# Side-chain replacements in a nanobody against a bacterial bis(5'-nucleosyl)-tetraphosphatase

The site considered here, on the symmetrical bis(5'-nucleosyl)-tetraphosphatase of Bacillota, mixes exposed hydrocarbon with acidic and basic side chains. A nanobody must cover the nonpolar parts of this largely helical surface without stranding the neighboring charges. Every structure and effect reported here comes from computational prediction rather than measurement.

Target sequence: MANYQEILAARLSEKRYLHSLGVAGTAARLASKNKVDPEQARLAGLLHDYARDLPPGELLTLAAGAGLITCELERRLPILLHGPVGALLIKQDLGIKDRAVLQAVARHTVGAVAMTALDKIIYLADVIEPERRFPGVEELRRLAAADLNAALLKAFETSILYLVGKGQPLHPVTIEARNYLLLSGQEETSA

Starting nanobody: DVQLVESGGGVVQPGGSLRLSCVASGYTVSDAVTGWYRQAPGKEREKVAHILTKSRINYADSAKGRFTISRDESKNTVYLQMNSLRPEDTAAYYCRAILFSTGEYYWGQGTLVTVSS

Here is the predicted structure of the unmutated complex.
């Protein structure tokens, strides 16, 4: 923990640094409420945007060199790679070896099928941290305090509707992640 | 216990001034970023200003040139000086701190500012 805040303050814009602090604190609170190690969540939240401010060409070069590119959309929109590249770099630059932390960082940009509790916490904290301001964020914060899966489902749907409304492409994994969560909830209620 | 207490709100005529205070306890103000936020009736809460350090300060467009955020470490207090007040500045004003060491964040209870003739 000691110097990560200082490293990020030097690496990220002020806006991204404050966002990362907010995600760390929010993730720790969600972890406490969901029986996940709060310090593990704090670390993943703090570091999740480590690669966010890298130039697109650098994101592509690093991702290609490490075999991280999964589809053509990511080549067209390299910002979608900042989660996986971030996981690579925090391991290489900072010595982070906790696989759960690395996975949560990697998955935070688009989600995943069968996300762990930590994966869900980091994705959701990125959406609701205290610097976030969008219509409905307070409702999402209240839902997150009560029901992690319901809040995550709502967060995926909010993202999808926003992107569709803007005429922007959807990453296929986000759709798969939302469907997995939706269908798992239906299975619980019918079982 | 971390606590933030706002004061200094009140009723003022357009063009008037108020100074809001946010007194912190349970941490030192230099170890946190502190922001002022406001919420008008029926609207979303919005940032007005924040202070990271004495030289790293940010203002919302609506506050630039009229409001000044400052910090007095000897009193463990963050201020918002509000000048040239307008009716649209009418809101509940809240301070919020985010601790650099943990990312934990805390809100005050708010102080009401009303600008009307």
């Amino acid at each position: 923990m000691a110097n990560y805040q200082e490293i990020l303050a030097a690496r990220l814009s002020e806006k991204r640094y404050l966002h990362s602090l907010g995600v760390a604190g929010t993730a720790a609170r969600l972890a406490s409420k969901n029986k996940v190690d709060p310090e593990q969540a704090r670390l993943a939240g703090l570091l999740h945007d480590y690669a966010r401010d890298l130039p697109p060409g650098e994101l592509l070069t690093l991702a290609a060199g490490a075999g991280l590119i999964t589809c053509e959309l990511e080549r067209r929109l390299p910002i979608l790679l900042h989660g996986p590249v971030g996981a690579l770099l925090i391991k290489q630059d900072l010595g982070i070896k906790d696989r759960a932390v690395l996975q949560a960082v990697a998955r935070h940009t688009v989600g995943a099928v069968a996300m762990t509790a930590l994966d869900k916490i980091i994705y959701l904290a990125d959406v609701i941290e205290p610097e976030r301001r969008f219509p409905g964020v307070e409702e999402l914060r209240r839902l997150a305090a009560a029901d992690l899966n319901a809040a995550l489902l709502k967060a995926f749907e909010t993202s999808i509707l926003y992107l569709v409304g803007k005429g922007q492409p959807l990453h296929p994994v986000t759709i798969e992640a939302r469907n997995y969560l939706l269908l798992s909830g239906q299975e619980e209620t019918s079982a | 216990d971390v606590q933030l207490v706002e004061s200094g709100g009140g009723v003022v005529q357009p063009g008037g001034s108020l100074r809001l205070s946010c007194v912190a306890s349970g941490y030192t103000v230099s170890d946190a970023v502190t922001g002022w936020y406001r919420q008008a009736p029926g609207k979303e809460r919005e940032k007005v200003a924040h202070i990271l350090t004495k030289s790293r300060i940010n203002y919302a467009d609506s506050a630039k040139g009229r409001f000044t955020i400052s910090r007095d470490e000897s009193k463990n207090t963050v201020y918002l000086q509000m000048n040239s007040l307008r009716p649209e500045d009418t809101a509940a004003y809240y301070c919020r701190a985010i601790l650099f060491s943990t990312g934990e964040y805390y809100w005050g209870q708010g102080t009401l500012v009303t600008v009307s003739s």

Numbering is sequential along each chain and follows no antibody scheme. Initially, the binder's CDR1 and CDR2 loops meet target Glu14 and Leu18, while CDR3 reaches target Gln5, Leu21, Arg29, Arg42, Pro130 and Glu131. Each variant is made from the running best and compared with it.

## 1. Position 33

The first variant has isoleucine in place of Val33, a CDR1 residue that rests against target Leu18. It is predicted to bind worse, and the starting design remains the running best. No reliable pose emerges. Since both side chains are nonpolar and branched, the extra carbon may crowd a close fit.

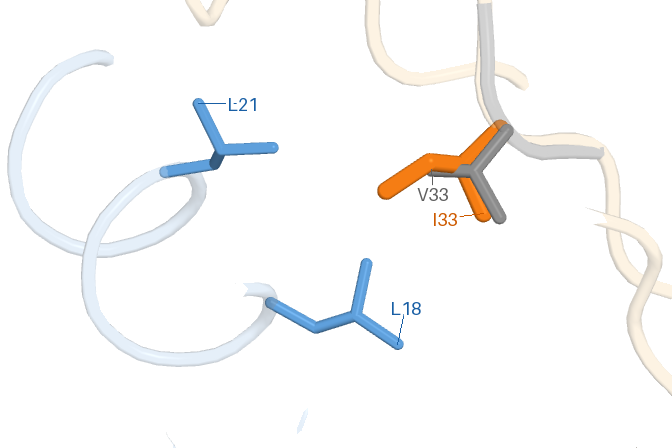
Isoleucine (orange) in place of Val33 (gray), overlaid on the earlier pose near target Leu18 and Leu21 (blue). Here and below, any dashes link polar atoms that lie close in one sampled model; only those that persist from model to model count as bonds in the text.

## 2. Position 52

In CDR2, Leu52 lies against target Glu14 and Leu18. Glycine in its place is disfavored by the calculation, which cannot position the binder with confidence. Removing the side chain probably uncovers nonpolar surface and loosens the loop.

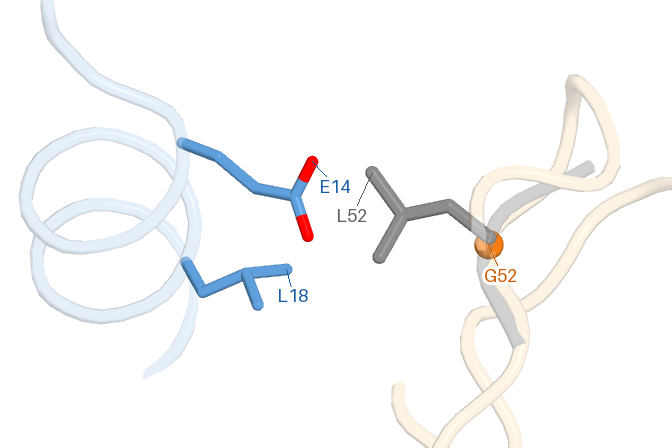
Glycine in place of Leu52, overlaid on the earlier pose near target Glu14 and Leu18.

## 3. Position 103

This variant carries aspartate in place of Gly103, a CDR3 residue that only grazes target Leu21 and Gly25. The replacement is expected to reduce affinity. The pose is uncertain, but a carboxylate beside a leucine could lose water without gaining a partner.

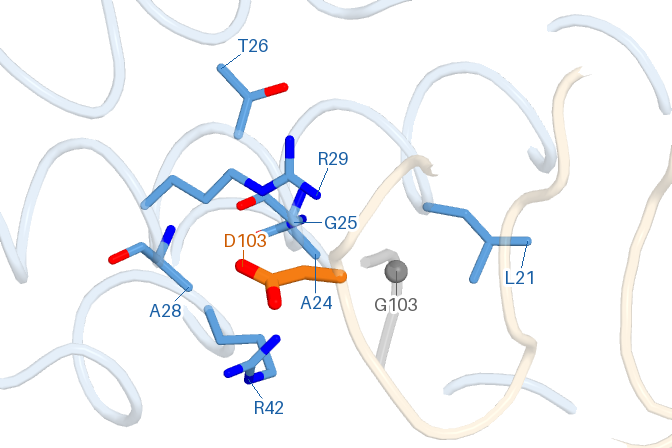
Aspartate in place of Gly103, overlaid on the earlier pose near target Leu21, Gly25, Arg29 and Arg42.

## 4. Position 52

Threonine in place of Leu52 puts a small hydroxyl-bearing group at the contact with target Glu14 and Leu18. The variant is predicted to bind worse and has no dependable pose. Threonine presumably lacks leucine's reach and nonpolar area.

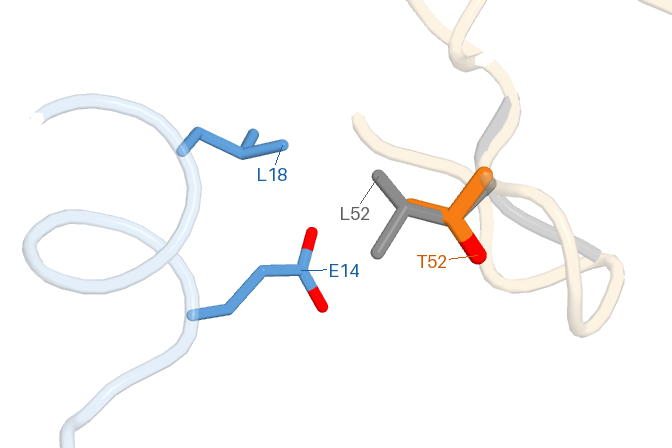
Threonine in place of Leu52, overlaid on the earlier pose near target Glu14 and Leu18.

## 5. Position 105

The replacement here is phenylalanine in place of Tyr105. This CDR3 tyrosine sits against target Arg29 and Pro130, and its backbone hydrogen-bonds to Arg29. The variant is favored by the calculation and becomes the running best.

Phe105 keeps the packing on both residues, although the backbone hydrogen bond disappears. The ring therefore seems to be the useful part. Dropping the hydroxyl may make it easier to bury, but the contacts alone do not explain the gain.

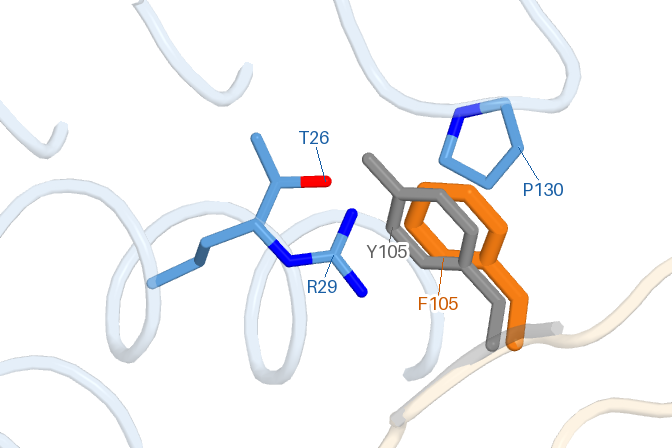
Phenylalanine in place of Tyr105, with target Thr26, Arg29 and Pro130.

## 6. Positions 52, 100 and 103

This variant combines valine in place of Leu52, tyrosine in place of Phe100 and arginine in place of Gly103. Leu52 contacts target Glu14 and Leu18, and Gly103 skims target Leu21, Gly22 and Gly25. Phe100, in CDR3, lies against target Tyr17 and Leu21, with its backbone hydrogen-bonded to target Gln5.

The combination is predicted to bind far worse and yields no trustworthy pose. Shortened packing at 52 or a positive charge near the target's arginines could contribute, but no single replacement can be blamed.

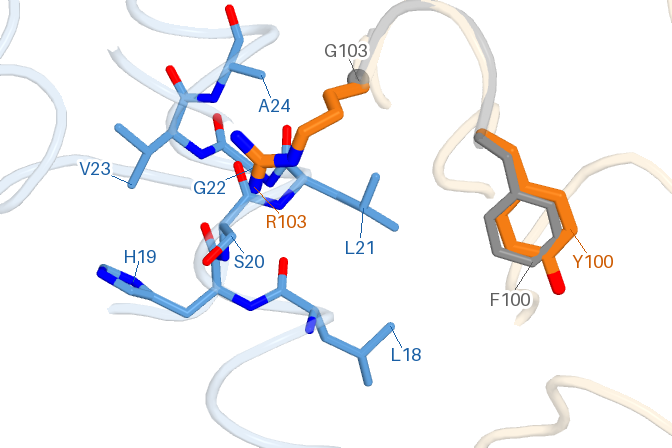
Arginine in place of Gly103 and tyrosine in place of Phe100, overlaid on the earlier pose near target Leu18, Leu21 and Gly22.

## 7. Position 104

CDR3 residue Glu104, paired with target Arg42 at the start, forms a salt bridge with target Arg29 in the running best. Methionine in its place is expected to reduce affinity greatly, and the binding arrangement becomes uncertain. A neutral side chain cannot balance either arginine, which suggests that the charge matters.

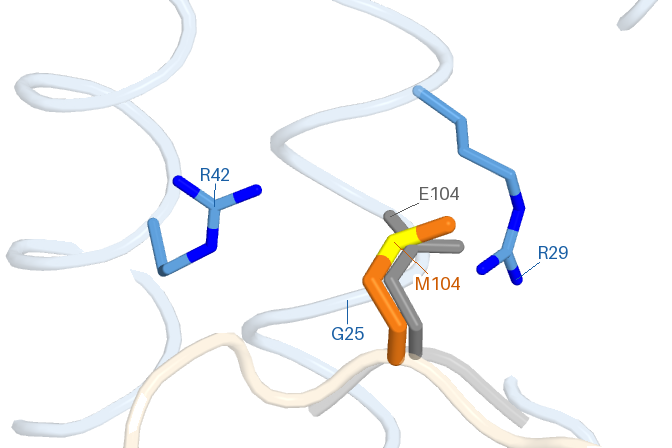
Methionine in place of Glu104, with target Gly25, Arg29 and Arg42.

## 8. Position 52

Tryptophan in place of Leu52 enlarges the side chain facing target Glu14 and Leu18. The calculation strongly disfavors it and finds no convincing pose. Smaller residues also fare poorly here, so shape probably matters more than nonpolar area alone.

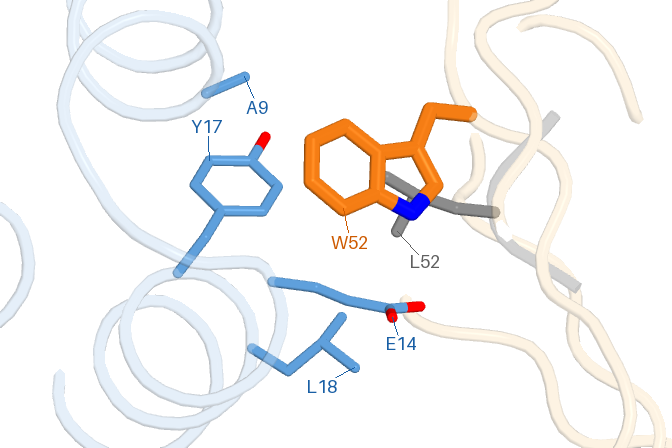
Tryptophan in place of Leu52, with target Ala9, Glu14, Tyr17 and Leu18.

## 9. Position 33

With tryptophan in place of Val33, an indole ring takes over the position next to target Leu18. Predicted binding is far worse, and the pose is unresolved. Together with the isoleucine result, this suggests little room beyond valine.

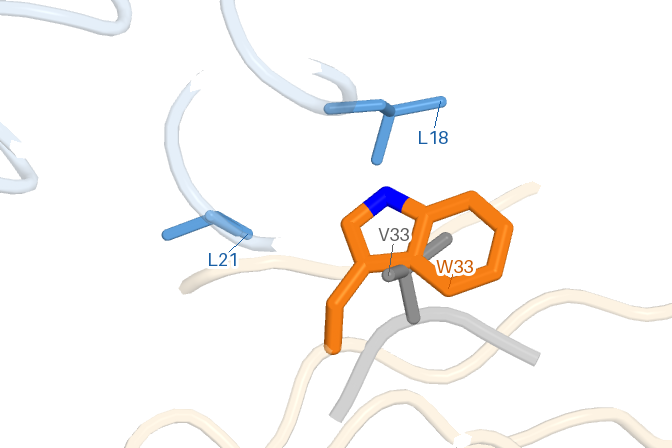
Tryptophan in place of Val33, with target Leu18 and Leu21.

## 10. Position 103

This variant has glutamine in place of Gly103, which lightly brushes target Leu21, Gly22 and Gly25. A large reduction in affinity is expected, and no firm pose results. Like aspartate, glutamine may bring a polar end to a patch that offers it too little in return.

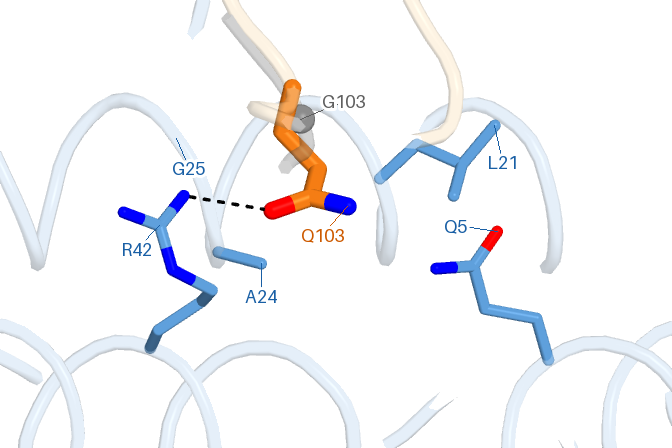
Glutamine in place of Gly103, with target Gln5, Leu21, Ala24, Gly25 and Arg42.

## 11. Position 52

Glutamate in place of Leu52 introduces a charge at the contact with target Glu14 and Leu18. The variant is predicted to bind much worse. Its placement is unreliable, but repulsion from Glu14 and lost nonpolar packing are both plausible causes.

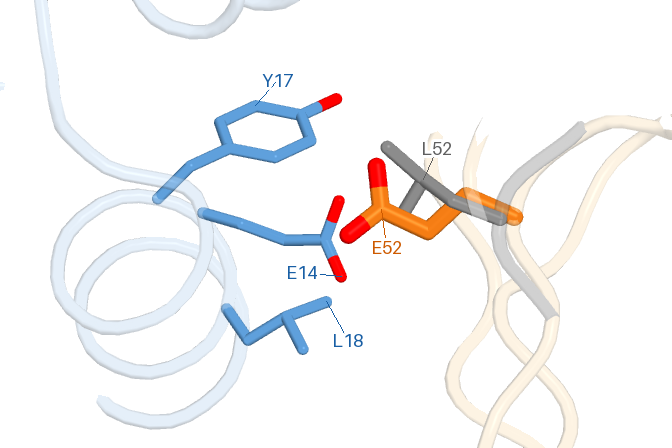
Glutamate in place of Leu52, overlaid on the earlier pose near target Glu14, Tyr17 and Leu18.

## 12. Position 53

Next comes isoleucine in place of Thr53, a CDR2 residue without a persistent target contact. It is strongly favored by the calculation and joins Phe105 in the running best.

Ile53 settles against target Ala9, and the pose shifts. The binder's framework Lys47 trades its salt bridge with target Glu131 for packing and a salt bridge with target Glu14, while binder Arg56 gains a hydrogen bond to the Ala9 backbone. Binder Tyr37 loses its hydrogen bond to Glu131, and Phe105 leaves Arg29. The new nonpolar contact may anchor a better overall arrangement.

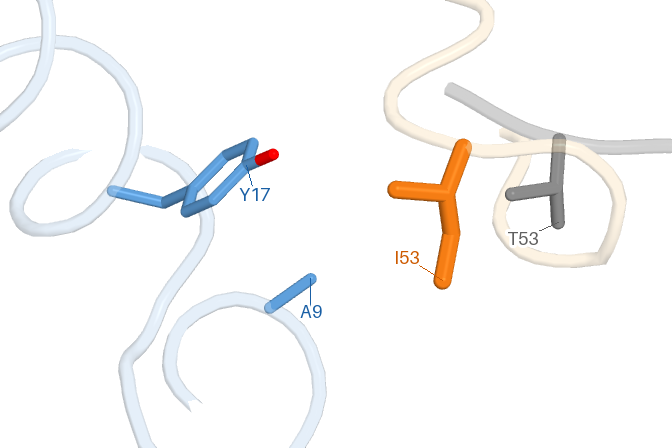
Isoleucine in place of Thr53, with the old binder overlaid on the new pose near target Ala9 and Tyr17.

## 13. Position 53

Arginine in place of Ile53 puts a long, charged side chain at the contact with target Ala9. It is expected to reduce affinity sharply, and no pose is well supported. Alanine's methyl group offers a charge nothing and probably suits a compact hydrocarbon partner better.

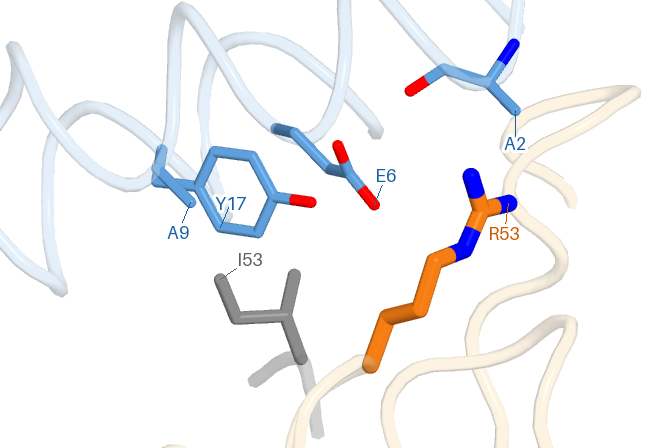
Arginine in place of Ile53, overlaid on the earlier pose near target Glu6, Ala9 and Tyr17.

## 14. Position 53

Glycine in place of Ile53 removes the side chain that meets target Ala9. This variant is predicted to bind far worse and lacks a reliable pose. Threonine, arginine and glycine all fall short of isoleucine, pointing to a need for nonpolar bulk.

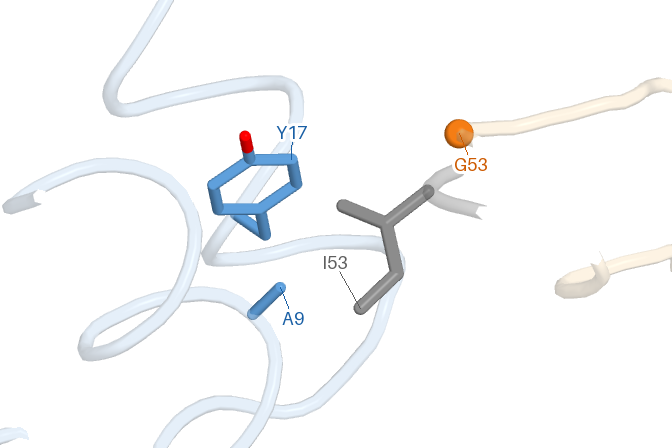
Glycine in place of Ile53, with target Ala9 and Tyr17.

## 15. Positions 58, 99 and 103

This variant brings together valine in place of Asn58, proline in place of Leu99 and tyrosine in place of Gly103. Asn58 of CDR2 rests on target Glu14, Leu99 of CDR3 has no lasting target contact, and Gly103 just reaches target Leu21, Gly22 and Gly25. The combination is expected to enhance affinity greatly, and all three replacements enter the running best.

Tyr103 lies against target Gln5, Leu21, Ala24, Arg42 and Leu46 and hydrogen-bonds to Gln5. Val58 keeps the Glu14 contact, while Pro99 has no steady contact but may stiffen the loop. Elsewhere, binder Ile53 moves from target Ala9 to Gln5, binder Lys54 gains packing and a salt bridge with target Glu6, and binder Thr102 loses its backbone hydrogen bond to Arg42.

Position 103 evidently has room, and a ring may cover this patch in a way that aspartate and glutamine cannot. No variant isolates tyrosine, however, so the credit belongs to the set.

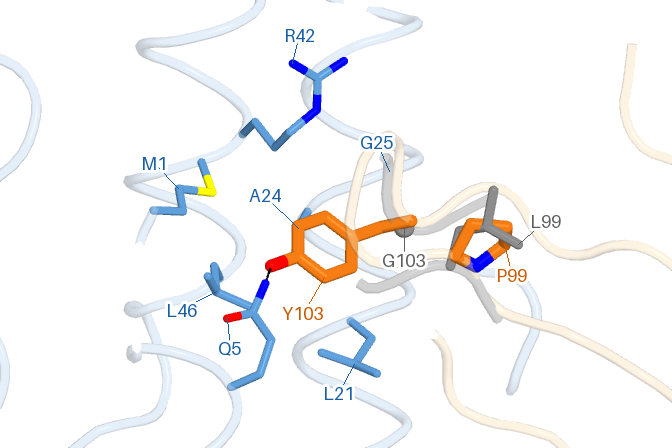
Tyrosine in place of Gly103 and proline in place of Leu99, with target Gln5, Leu21, Ala24, Arg42 and Leu46.

## 16. Position 105

Phe105 now lies against target Gly22, Pro130 and Glu131. Leucine in its place is disfavored by the calculation. Leu105 retains only the Pro130 contact, suggesting that a flat ring spans this surface better than a branched chain.

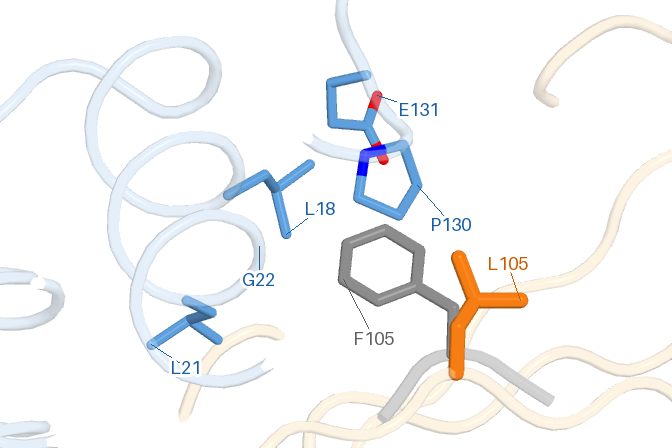
Leucine in place of Phe105, with target Gly22, Pro130 and Glu131.

## 17. Position 100

This variant has asparagine in place of Phe100, whose ring now rests on target Gln5. It is predicted to bind worse. Asn100 hydrogen-bonds to Gln5, but the ring's packing is gone, and binder Leu52 loses contact with target Glu14. The new bond apparently does not repay these losses.

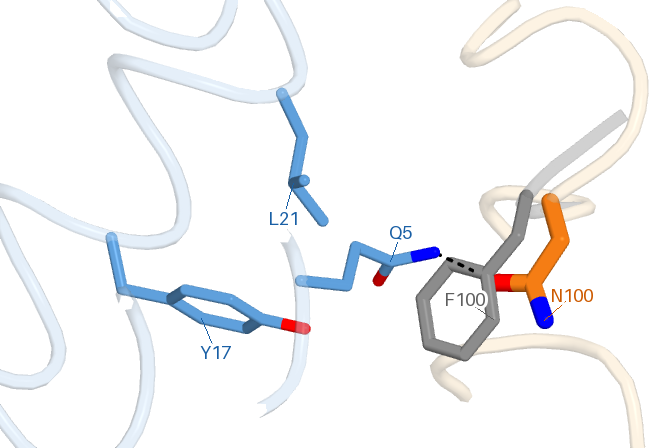
Asparagine in place of Phe100, with target Gln5, Tyr17 and Leu21.

## 18. Positions 50, 52 and 105

The replacements are valine in place of His50, tryptophan in place of Leu52 and tyrosine in place of Phe105. His50 of CDR2 hydrogen-bonds to target Glu14, Leu52 contacts target Glu14 and Tyr17, and Phe105 covers target Gly22, Pro130 and Glu131. Together they are expected to reduce affinity substantially.

Val50 scarcely reaches Glu14, while Trp52 adds a contact with target Ala9. Tyr105 gains a hydrogen bond to Glu131 but leaves Gly22, and binder Tyr103 no longer packs against target Gln5. Losing the histidine's hydrogen bond may matter, but Trp52 and Tyr105 are each disfavored in earlier comparisons, so the cause cannot be separated.

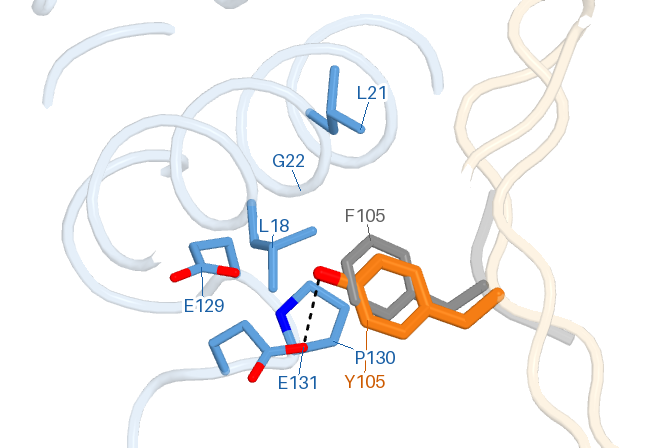
Tyrosine in place of Phe105, with target Gly22, Pro130 and Glu131.

## The resulting design and what the target wants

The overall best is variant 15, which differs from the start by Ile53, Val58, Pro99, Tyr103 and Phe105. It is predicted to bind far better than the starting nanobody, and its interface is modelled with confidence.

Final sequence: DVQLVESGGGVVQPGGSLRLSCVASGYTVSDAVTGWYRQAPGKEREKVAHILIKSRIVYADSAKGRFTISRDESKNTVYLQMNSLRPEDTAAYYCRAIPFSTYEFYWGQGTLVTVSS

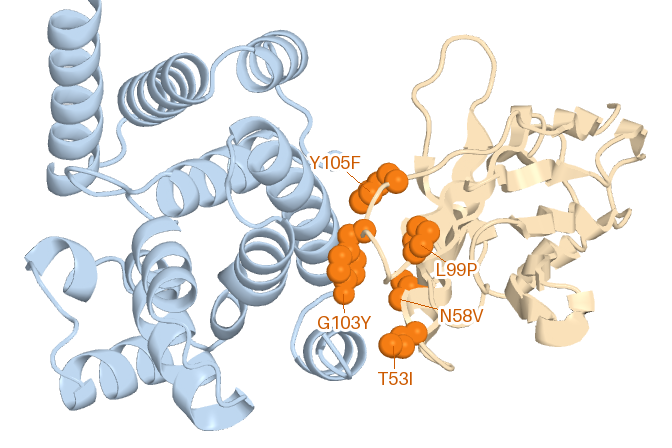
The whole final complex, with the target pale blue, the binder pale orange and side chains that differ from the start as orange spheres.

The predictions favor medium-sized hydrocarbon side chains in CDR2: leucine at 52 against target Glu14 and Tyr17, and isoleucine at 53 against target Gln5 and Glu6. In CDR3 they favor rings, with Phe100 on target Gln5 and Phe105 across target Gly22, Pro130 and Glu131. Tyr103 covers the patch around target Leu21, although it is supported only together with Val58 and Pro99.

Polar partners complete the modelled interface. Binder Lys47 and His50 engage target Glu14, Lys54 pairs with target Glu6, Arg96 with target Glu131, and Glu104 with target Arg29. Of these, only Glu104 is tested alone, and the result favors keeping its acid.

The predictions argue against enlarging Val33, making Leu52 smaller, bulkier or charged, putting glycine or arginine at 53, and placing aspartate or glutamine at 103. They also disfavor giving up well-fitted packing merely to gain a hydrogen bond.